# Side-chain requirements at a nanobody interface with SoxY

The site considered here on SoxY, a thiosulfate oxidation carrier protein from Hyphomicrobium, poses a problem of mixed chemistry. Its strands and loops place small apolar side chains beside acidic and basic ones, so a nanobody must cover hydrophobic surface while providing partners for charges and backbone groups that would otherwise face water.

Target sequence: MLDRRTFLLHASAAAALMVLLDGVRAEAAAEESAEFKASLEALLGKATPQEAGLMLDLPESVDNGDYVPVALAVDSSMTPESYVEAVHLLSTANPRAAVATFRFTLLSGKARVTSRMRLAKTQDVVAIAELSDGRILMTRRKVDVKVGGCGI

Starting nanobody: QVQLQESGGGLVQPGGSLRLSCAASGFTFKDYFMSWVRQAPGEGREWVSFILPYTGSTYYADSVKGRFTIARDNVKNTLYLLMDSLKSDDTAVYYCAKLGSGYDEDDYDYWGQGTQVTVSS

Predicted starting complex, target first:
């Protein structure tokens, strides 16, 4: 409907992110928690996630892991034919991988969230969006955390 | 309360430039998506551009991509739209918008009063 502009923008960002992640992938994979892997598998099932249309915005570095601001958006018209049902935030290395789930309805209008989260240490944050048409969107961002927030 | 005050509009010839400003108060500016929206006479509102709060990533409508630049100053709580290579089709009232989360029922989108941009020869 009015979302063609968003498709063009995602290709460039996805390519740049893939290059950066390749530089550290071996160490990040060795540090991903078993709980994260189980949570990710439960959310994805057999689906192949798409990177386009899910925006995850976090500071590259935070001093205090008890307060990590996060913003997310899904490029969706939010119509009966296609809308966002949920967006999940997972941490790759917190004691509890599932950080938050934001559930939407057609009455929400737009799938946008501004919130905060806790991160125990430097790690990736993974966002997964479930669309009403069965598509799964996924993106991830690394956050450098100087003082961990999950020390309880 | 949320307050958004746009300025910098005016009359300009095709090919000209303008810089719009939006002074924001009444909310934690740095934590919100910000946007420019325009409305031409007799038409609905059109999203022009938006900017993410933390990384500052920017997005543009195809009609303005390459000609307009959105920017934010989180110290001065000010949103900008630098408009280059203006065309007659850019004639509209331009609104600064604070985008609500969409998750909280009480976190609505807010717009200012707008500033008129007129591109004519």
């Amino acid at each position: 409907m009015l979302d063609r502009r968003t498709f063009l923008l995602h290709a460039s960002a996805a390519a740049a992110l893939m290059v950066l992640l390749d530089g550290v992938r071996a160490e990040a994979a060795a540090e991903e928690s078993a709980e994260f892997k189980a949570s990710l598998e439960a959310l994805l099932g057999k689906a192949t996630p798409q990177e386009a249309g899910l925006m995850l915005d976090l500071p590259e570095s935070v001093d205090n892991g008890d307060y990590v601001p996060v913003a997310l958006a899904v490029d969706s018209s939010m119509t009966p034919e296609s809308y966002v049902e949920a967006v999940h935030l997972l941490s790759t290395a917190n004691p509890r991988a599932a950080v938050a789930t934001f559930r939407f309805t057609l009455l929400s209008g737009k799938a946008r969230v501004t919130s905060r989260m806790r991160l125990a240490k430097t790690q990736d944050v993974v966002a997964i969006a479930e669309l009403s048409d069965g598509r799964i969107l996924m993106t991830r961002r690394k956050v450098d955390v100087k003082v961990g927030g999950c020390g309880i | 309360q949320v307050q958004l005050q746009e300025s910098g509009g005016g009359l300009v010839q095709p090919g000209g430039s303008l810089r719009l400003s939006c002074a924001a108060s009444g909310f934690t500016f740095k934590d919100y998506f910000m946007s420019w929206v325009r409305q031409a006479p007799g038409e609905g509102r059109e999203w022009v551009s938006f900017i993410l709060p933390y990384t500052g990533s920017t997005y543009y409508a195809d009609s303005v991509k390459g000609r307009f630049t959105i920017a934010r100053d989180n110290v001065k709580n000010t949103l900008y739209l630098l408009m280059d290579s203006l065309k007659s089709d850019d004639t509209a009232v331009y609104y600064c918008a604070k985008l609500g989360s969409g998750y909280d029922e009480d976190d609505y989108d807010y717009w200012g009063q707008g500033t008129q941009v007129t591109v004519s020869s």

All structures, and every gain or loss in binding, are computed predictions that no measurement has confirmed. Residues are numbered sequentially along each chain, without an antibody numbering scheme, and belong to the nanobody unless assigned to the target.

## CDR3 and the basic face of the target

The first design, G102S, scores about level with the starting nanobody, which remains the current lead. Glycine only grazes target R112, whereas serine hydrogen-bonds to the backbone of target T114 in a shifted pose. Y103 meanwhile leaves target F102 and V113 for target R116, so gains and losses may cancel.

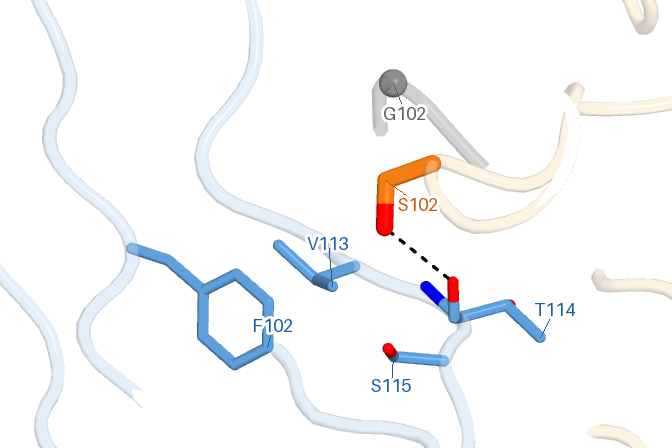
G102S near target F102, V113, T114 and S115, with the old binder laid onto the new pose (old side chain gray, new orange, target blue). In every panel, a dashed line is a polar contact in that particular model; some don't hold up in repeat predictions, and the text doesn't count them.

Combining P53L, L99W and G100K gives a design predicted to bind far worse. In the lead, P53 rests on target A71 and L99 on target R112, which G100 also brushes. The variant has no reliable pose. Three larger side chains could crowd the interface, but none can be blamed individually.

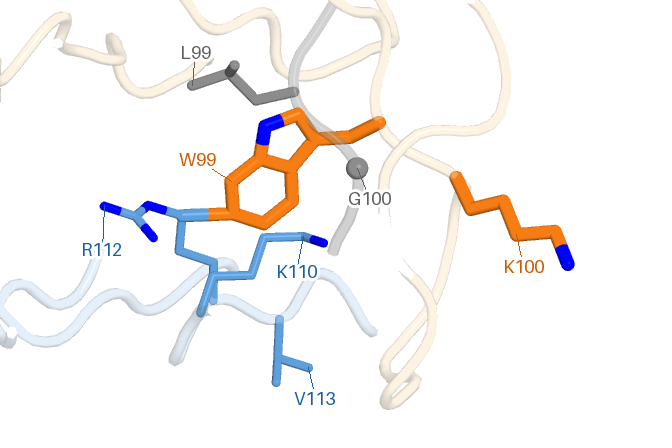
L99W and G100K with target K110, R112 and V113.

Y108R scores above the current lead and replaces it. Neither residue makes a steady contact with the target, so any effect is presumably indirect. Nearby, S101 and G102 gain hydrogen bonds to the backbone of target R112 while Y103 releases target V113, suggesting that CDR3 settles differently against the strand.

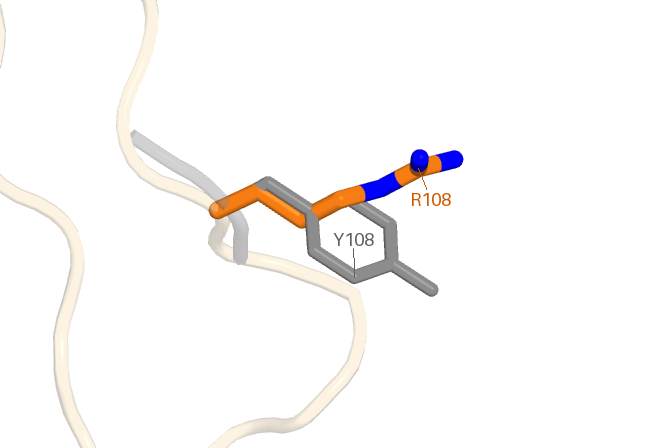
Y108R, with no target residue near enough to draw.

With D109E, predicted binding falls far below that of the new lead. Aspartate lies against target K110 and forms a salt bridge with target R112, whereas the glutamate variant cannot be placed with confidence. Because the charge is unchanged, the reach and orientation of the carboxylate probably matter.

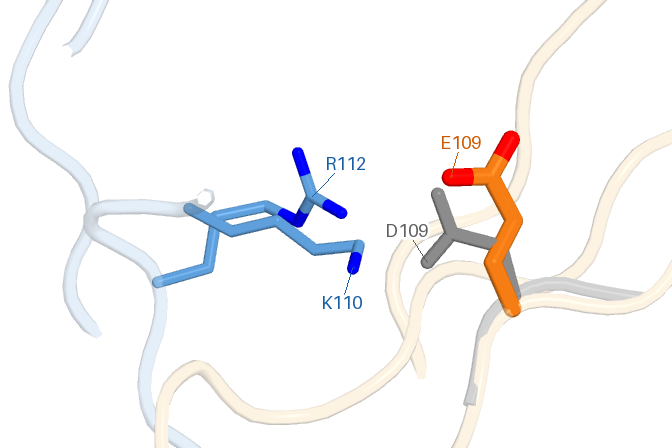
D109E laid onto the earlier design's pose, beside target K110 and R112.

## CDR2 and the region around target D57

A design carrying Y54F, Y59R and G102S is predicted to bind better, and all three changes are carried forward. The pose shifts, and F54 keeps target D57, L58, P59 and P69 but gives up target V70 and A71. R59 preserves tyrosine's contact with target M55 and adds a salt bridge to target D75. S102 exchanges a backbone hydrogen bond with target R112 for bonds to target T114 and S115, and meets target F102. The credit cannot be divided, although G102S alone made little difference in the starting design.

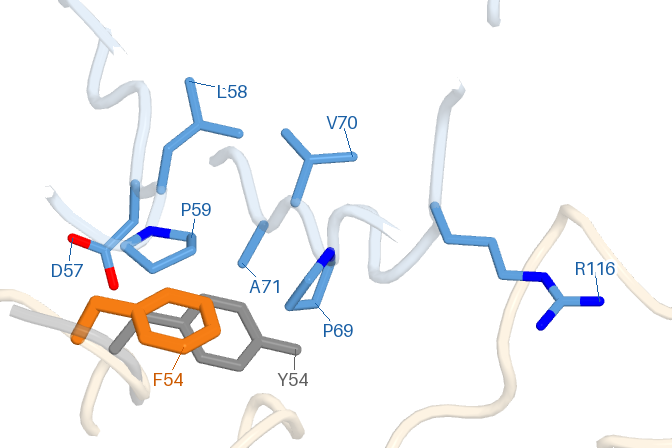
Y54F among target D57, L58, P59, P69, V70, A71 and R116.

L52K scores below the current lead. Lysine touches target M55 and D57 as leucine does, but brings a positive charge close to target R141. Repulsion is a plausible cause, and the altered pose also costs S102 its backbone hydrogen bond with target T114.

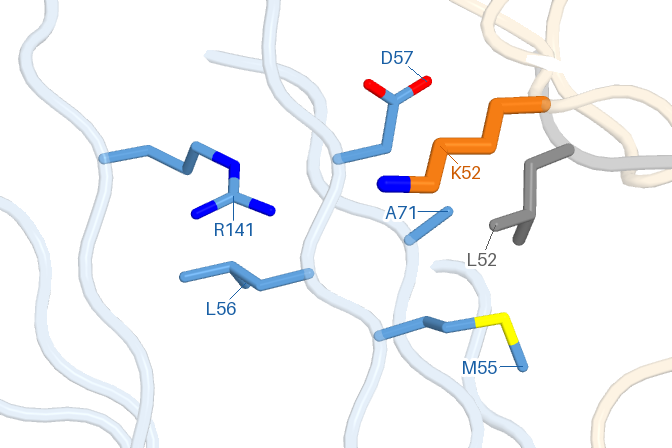
L52K with target M55, L56, D57, A71 and R141.

Predicted binding is essentially unchanged by T55N, which is not adopted. Asparagine keeps the backbone hydrogen bond to target D57 but loses threonine's side-chain bond and packing there. New contacts in the shifted pose, including L52 with target A71 and F54 with target V70, may compensate.

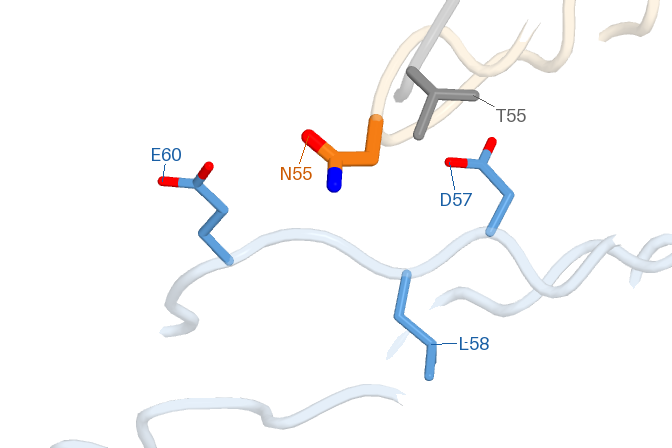
T55N beside target D57, L58 and E60.

## The small residues of CDR3

S101G scores on a par with the current lead, which stays in place. Serine lies against target T114, while glycine merely skims target R112. As the nanobody shifts, the G100 backbone bonds to target R112 and F54 reaches target V70 and A71, so this serine side chain appears dispensable.

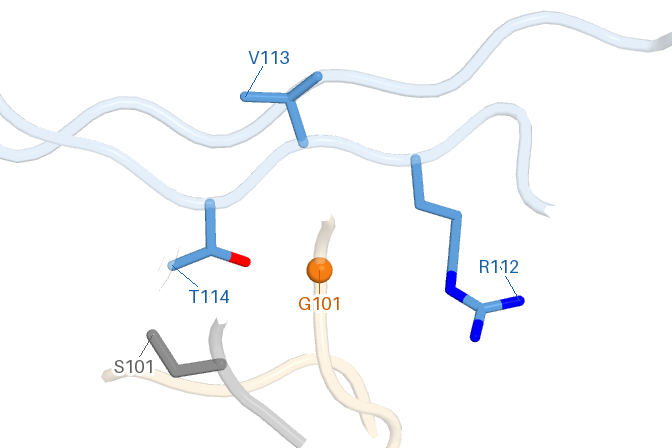
S101G with target R112, V113 and T114, the old binder laid onto the new pose.

The neighbouring change G100S is predicted to bind worse. Both residues make only marginal contact with target T114, and the contacts do not explain the loss. Glycine may allow a loop conformation that is less accessible to residues with a side chain.

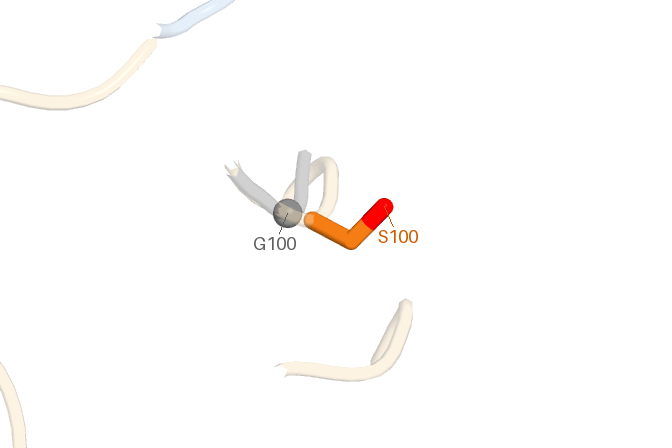
G100S, with no target residue within drawing distance.

## The apolar patches under CDR2 and CDR3

F54I scores above the current lead and takes its place. Isoleucine retains the backbone hydrogen bond to target D57 and the packing against target D57, L58, P59 and P69, and extends to target V70 and A71. Its compact, branched shape seems to fit this patch better than a flat ring. The pose also adjusts, giving backbone hydrogen bonds from D31 to target T114 and from G100 to target R112, while contacts such as F50 with target R112 disappear.

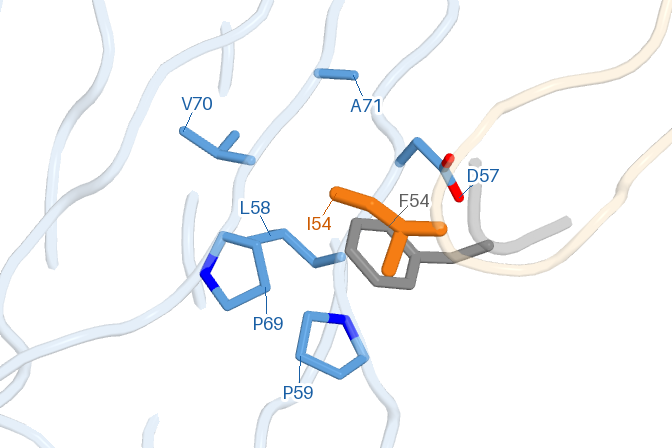
F54I among target D57, L58, P59, P69, V70 and A71.

Together, I54F, S102T and Y103V score far below this lead. F54 lacks isoleucine's contacts with target L58 and P59, while T102 reproduces serine's interactions with target F104, K110 and R112. V103 still meets target F102 and adds target V113, but loses the hydrogen bond to the backbone of target R103. Reversing the previous change probably contributes, though its share is not isolated.

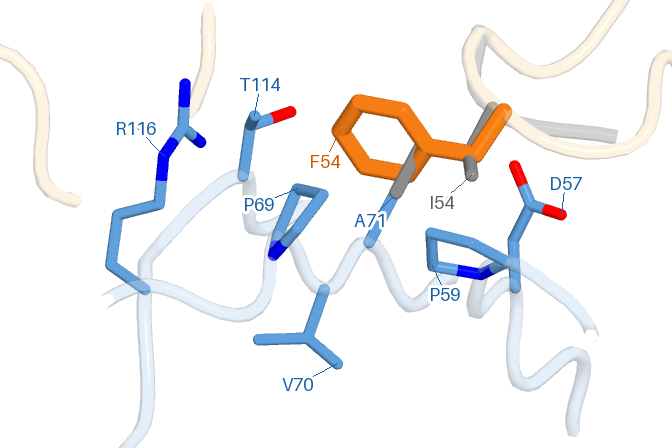
I54F with target D57, P59, P69, V70, A71, T114 and R116.

Y103E on its own is predicted to bind worse. Glutamate stays against target F102 without tyrosine's bond to the backbone of target R103, and D31 loses its bond to target T114. A ring tipped with a hydrogen-bond donor probably suits this spot better than a carboxylate, which is costly to remove from water.

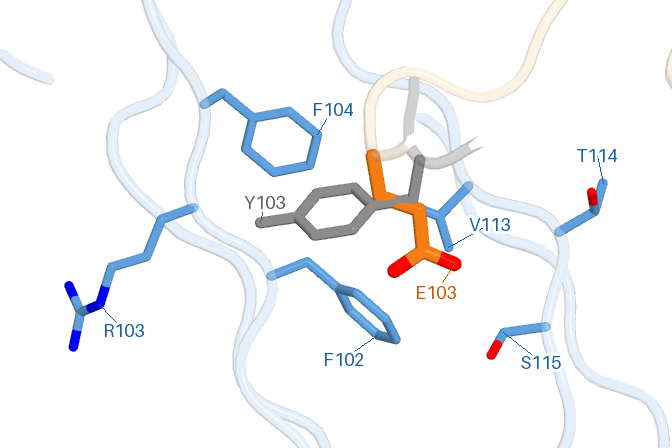
Y103E near target F102, R103, F104, V113, T114 and S115.

## Charged groups and the packing beside them

The combination of G100E, Y103F and D109L scores far below the current lead. No dependable pose emerges, so only the lead's contacts can guide interpretation. There, the G100 backbone bonds to target R112, Y103 bonds to the backbone of target R103, and D109 pairs with target K110 and R112. Glycine's flexibility, the hydroxyl and the aspartate all go at once, and any of these losses could matter.

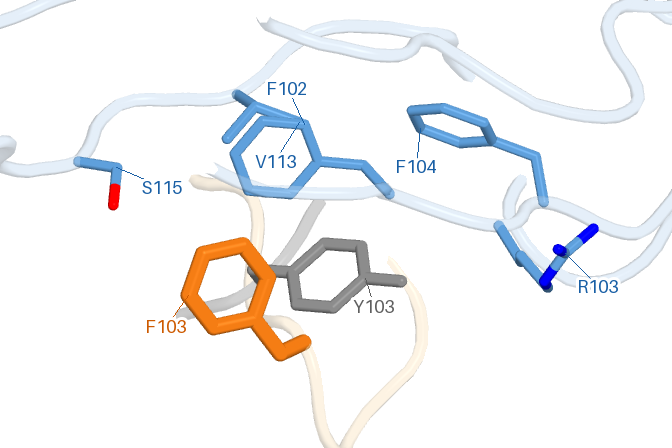
Y103F with target F102, R103, F104, V113 and S115.

In CDR2, a design with I54T, T55R and R59W is predicted to bind much worse. The packing at position 54 shrinks to target P59 alone. R55 trades threonine's side-chain bond to target D57 for a salt bridge with target E60, and W59 keeps target M55 while bonding to target D75. These additions apparently fail to offset the thinner apolar cover and a shift that separates S102 from target F104, although the changes cannot be judged separately.

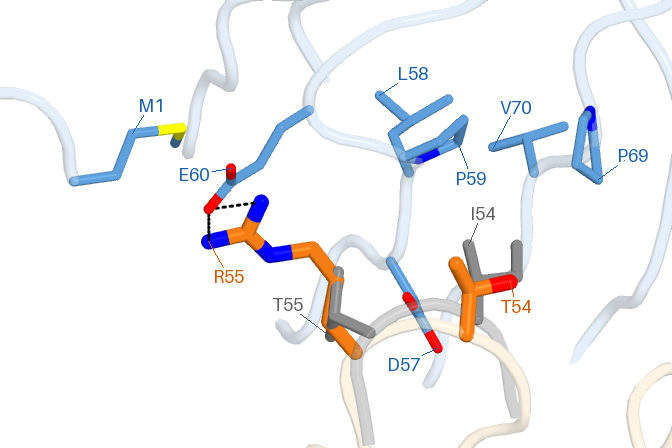
I54T and T55R with target M1, D57, L58, P59, E60, P69 and V70.

Introducing F33I, T55E and Y103F puts the design below the current lead. I33 loses the ring's contacts with target L72 and A73, though it gains target V113. E55 forms a salt bridge with target R141 but sits near the like charges of target D57 and E60. F103 moves from target F102 and R103 to target T114, S115 and R116. Lost packing, repulsion and the missing hydroxyl are all possible causes.

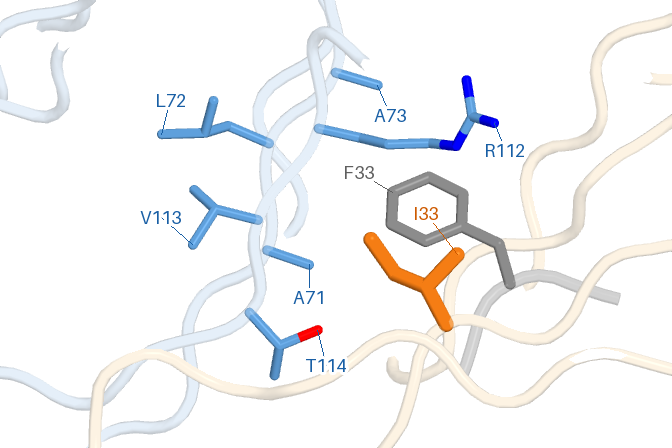
F33I among target A71, L72, A73, R112, V113 and T114.

I54L is predicted to bind far worse than the current lead. Leucine holds target D57, P69, V70 and A71 but misses target L58 and P59, and the bond from D31 to target T114 is lost. Since the two side chains are isomers, the result points to shape: branching next to the backbone may let isoleucine cover both sides of the patch.

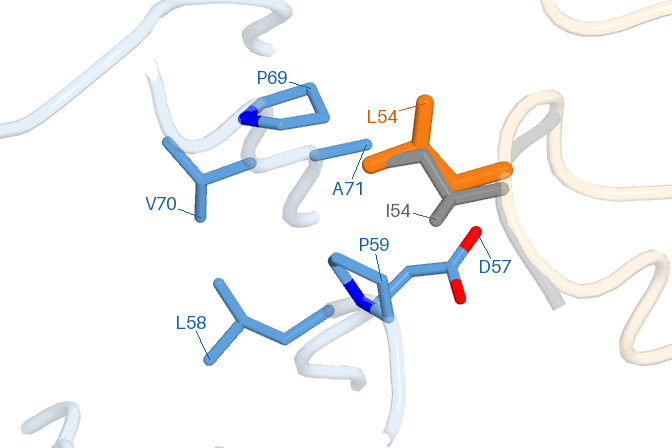
I54L among target D57, L58, P59, P69, V70 and A71.

L52V makes no appreciable difference to predicted binding and is not retained. Valine keeps the contact with target D57 and adds target M55. Against this, I54 loses target L58 and K30 approaches the like charge of target R116, which may even the balance.

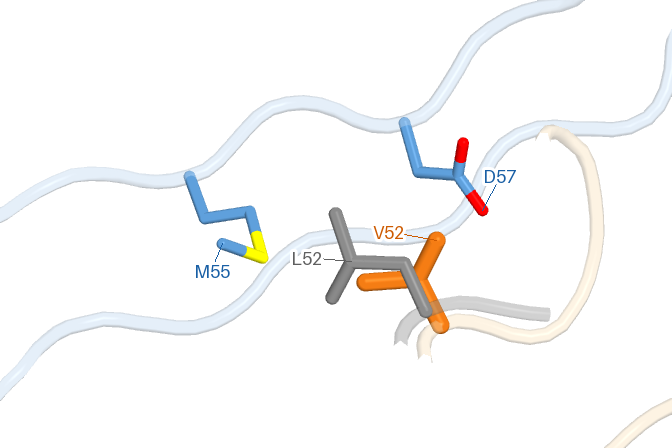
L52V beside target M55 and D57.

D109Y scores far below the current lead. Salt bridges with target K110 and R112 give way to a glancing contact with the arginine, and in the displaced pose G100 and D31 lose their backbone bonds to the target. Taken with D109E, this suggests a need for both negative charge and a short side chain.

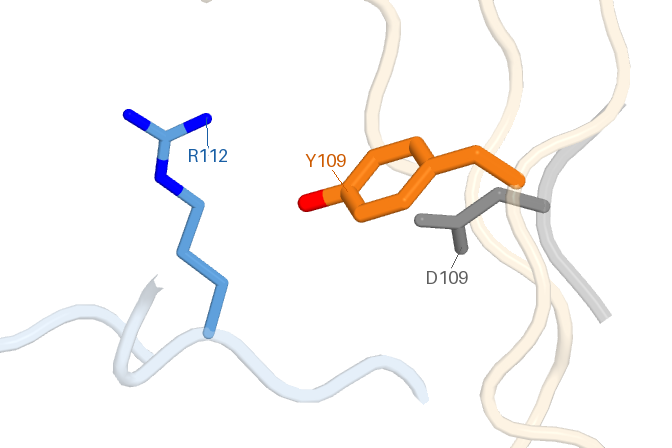
D109Y beside target R112, with the old binder laid onto the new pose.

## The interface as a whole

The best design is the lead established by F54I. It differs from the starting nanobody by Y54I, Y59R, G102S and Y108R, is predicted to bind far better, and has a confidently modelled interface.

Final sequence: QVQLQESGGGLVQPGGSLRLSCAASGFTFKDYFMSWVRQAPGEGREWVSFILPITGSTRYADSVKGRFTIARDNVKNTLYLLMDSLKSDDTAVYYCAKLGSSYDEDDRDYWGQGTQVTVSS

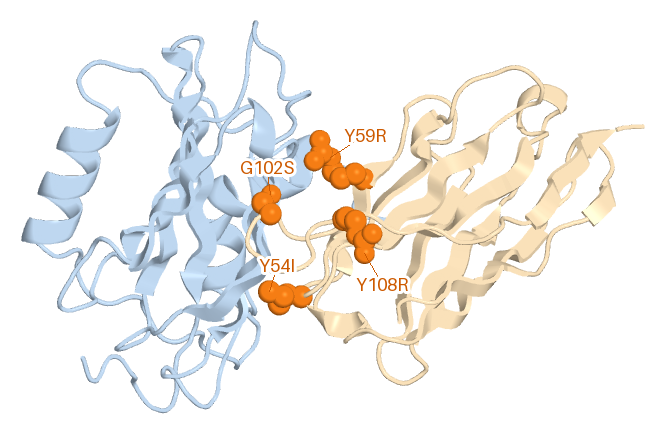
The final complex, with the target pale blue, the nanobody pale orange and side chains that differ from the start as orange spheres.

The predictions favor a binder that combines closely fitted apolar packing with hydrogen bonds along the target's strands. In CDR2, they favor isoleucine at 54, spanning target L58, P59 and P69 to A71, with the backbones of residues 54 and 55 bonding to target D57. Position 52 accepts leucine or valine, and position 55 threonine or asparagine. F33 covers target A71 to A73 and R59 lies on target M55, although neither is tested alone and the latter's salt bridge does not persist.

In CDR3, the predictions favor glycine at 100, tyrosine at 103 against target F102, and aspartate at 109 pairing with target K110 and R112. Small residues at 101 and 102 follow the target backbone, and arginine at 108 appears to help indirectly. The changes to avoid are lysine at 52, leucine or phenylalanine in place of I54, a side chain at 100, an acid at 103, and replacement of D109, even by glutamate.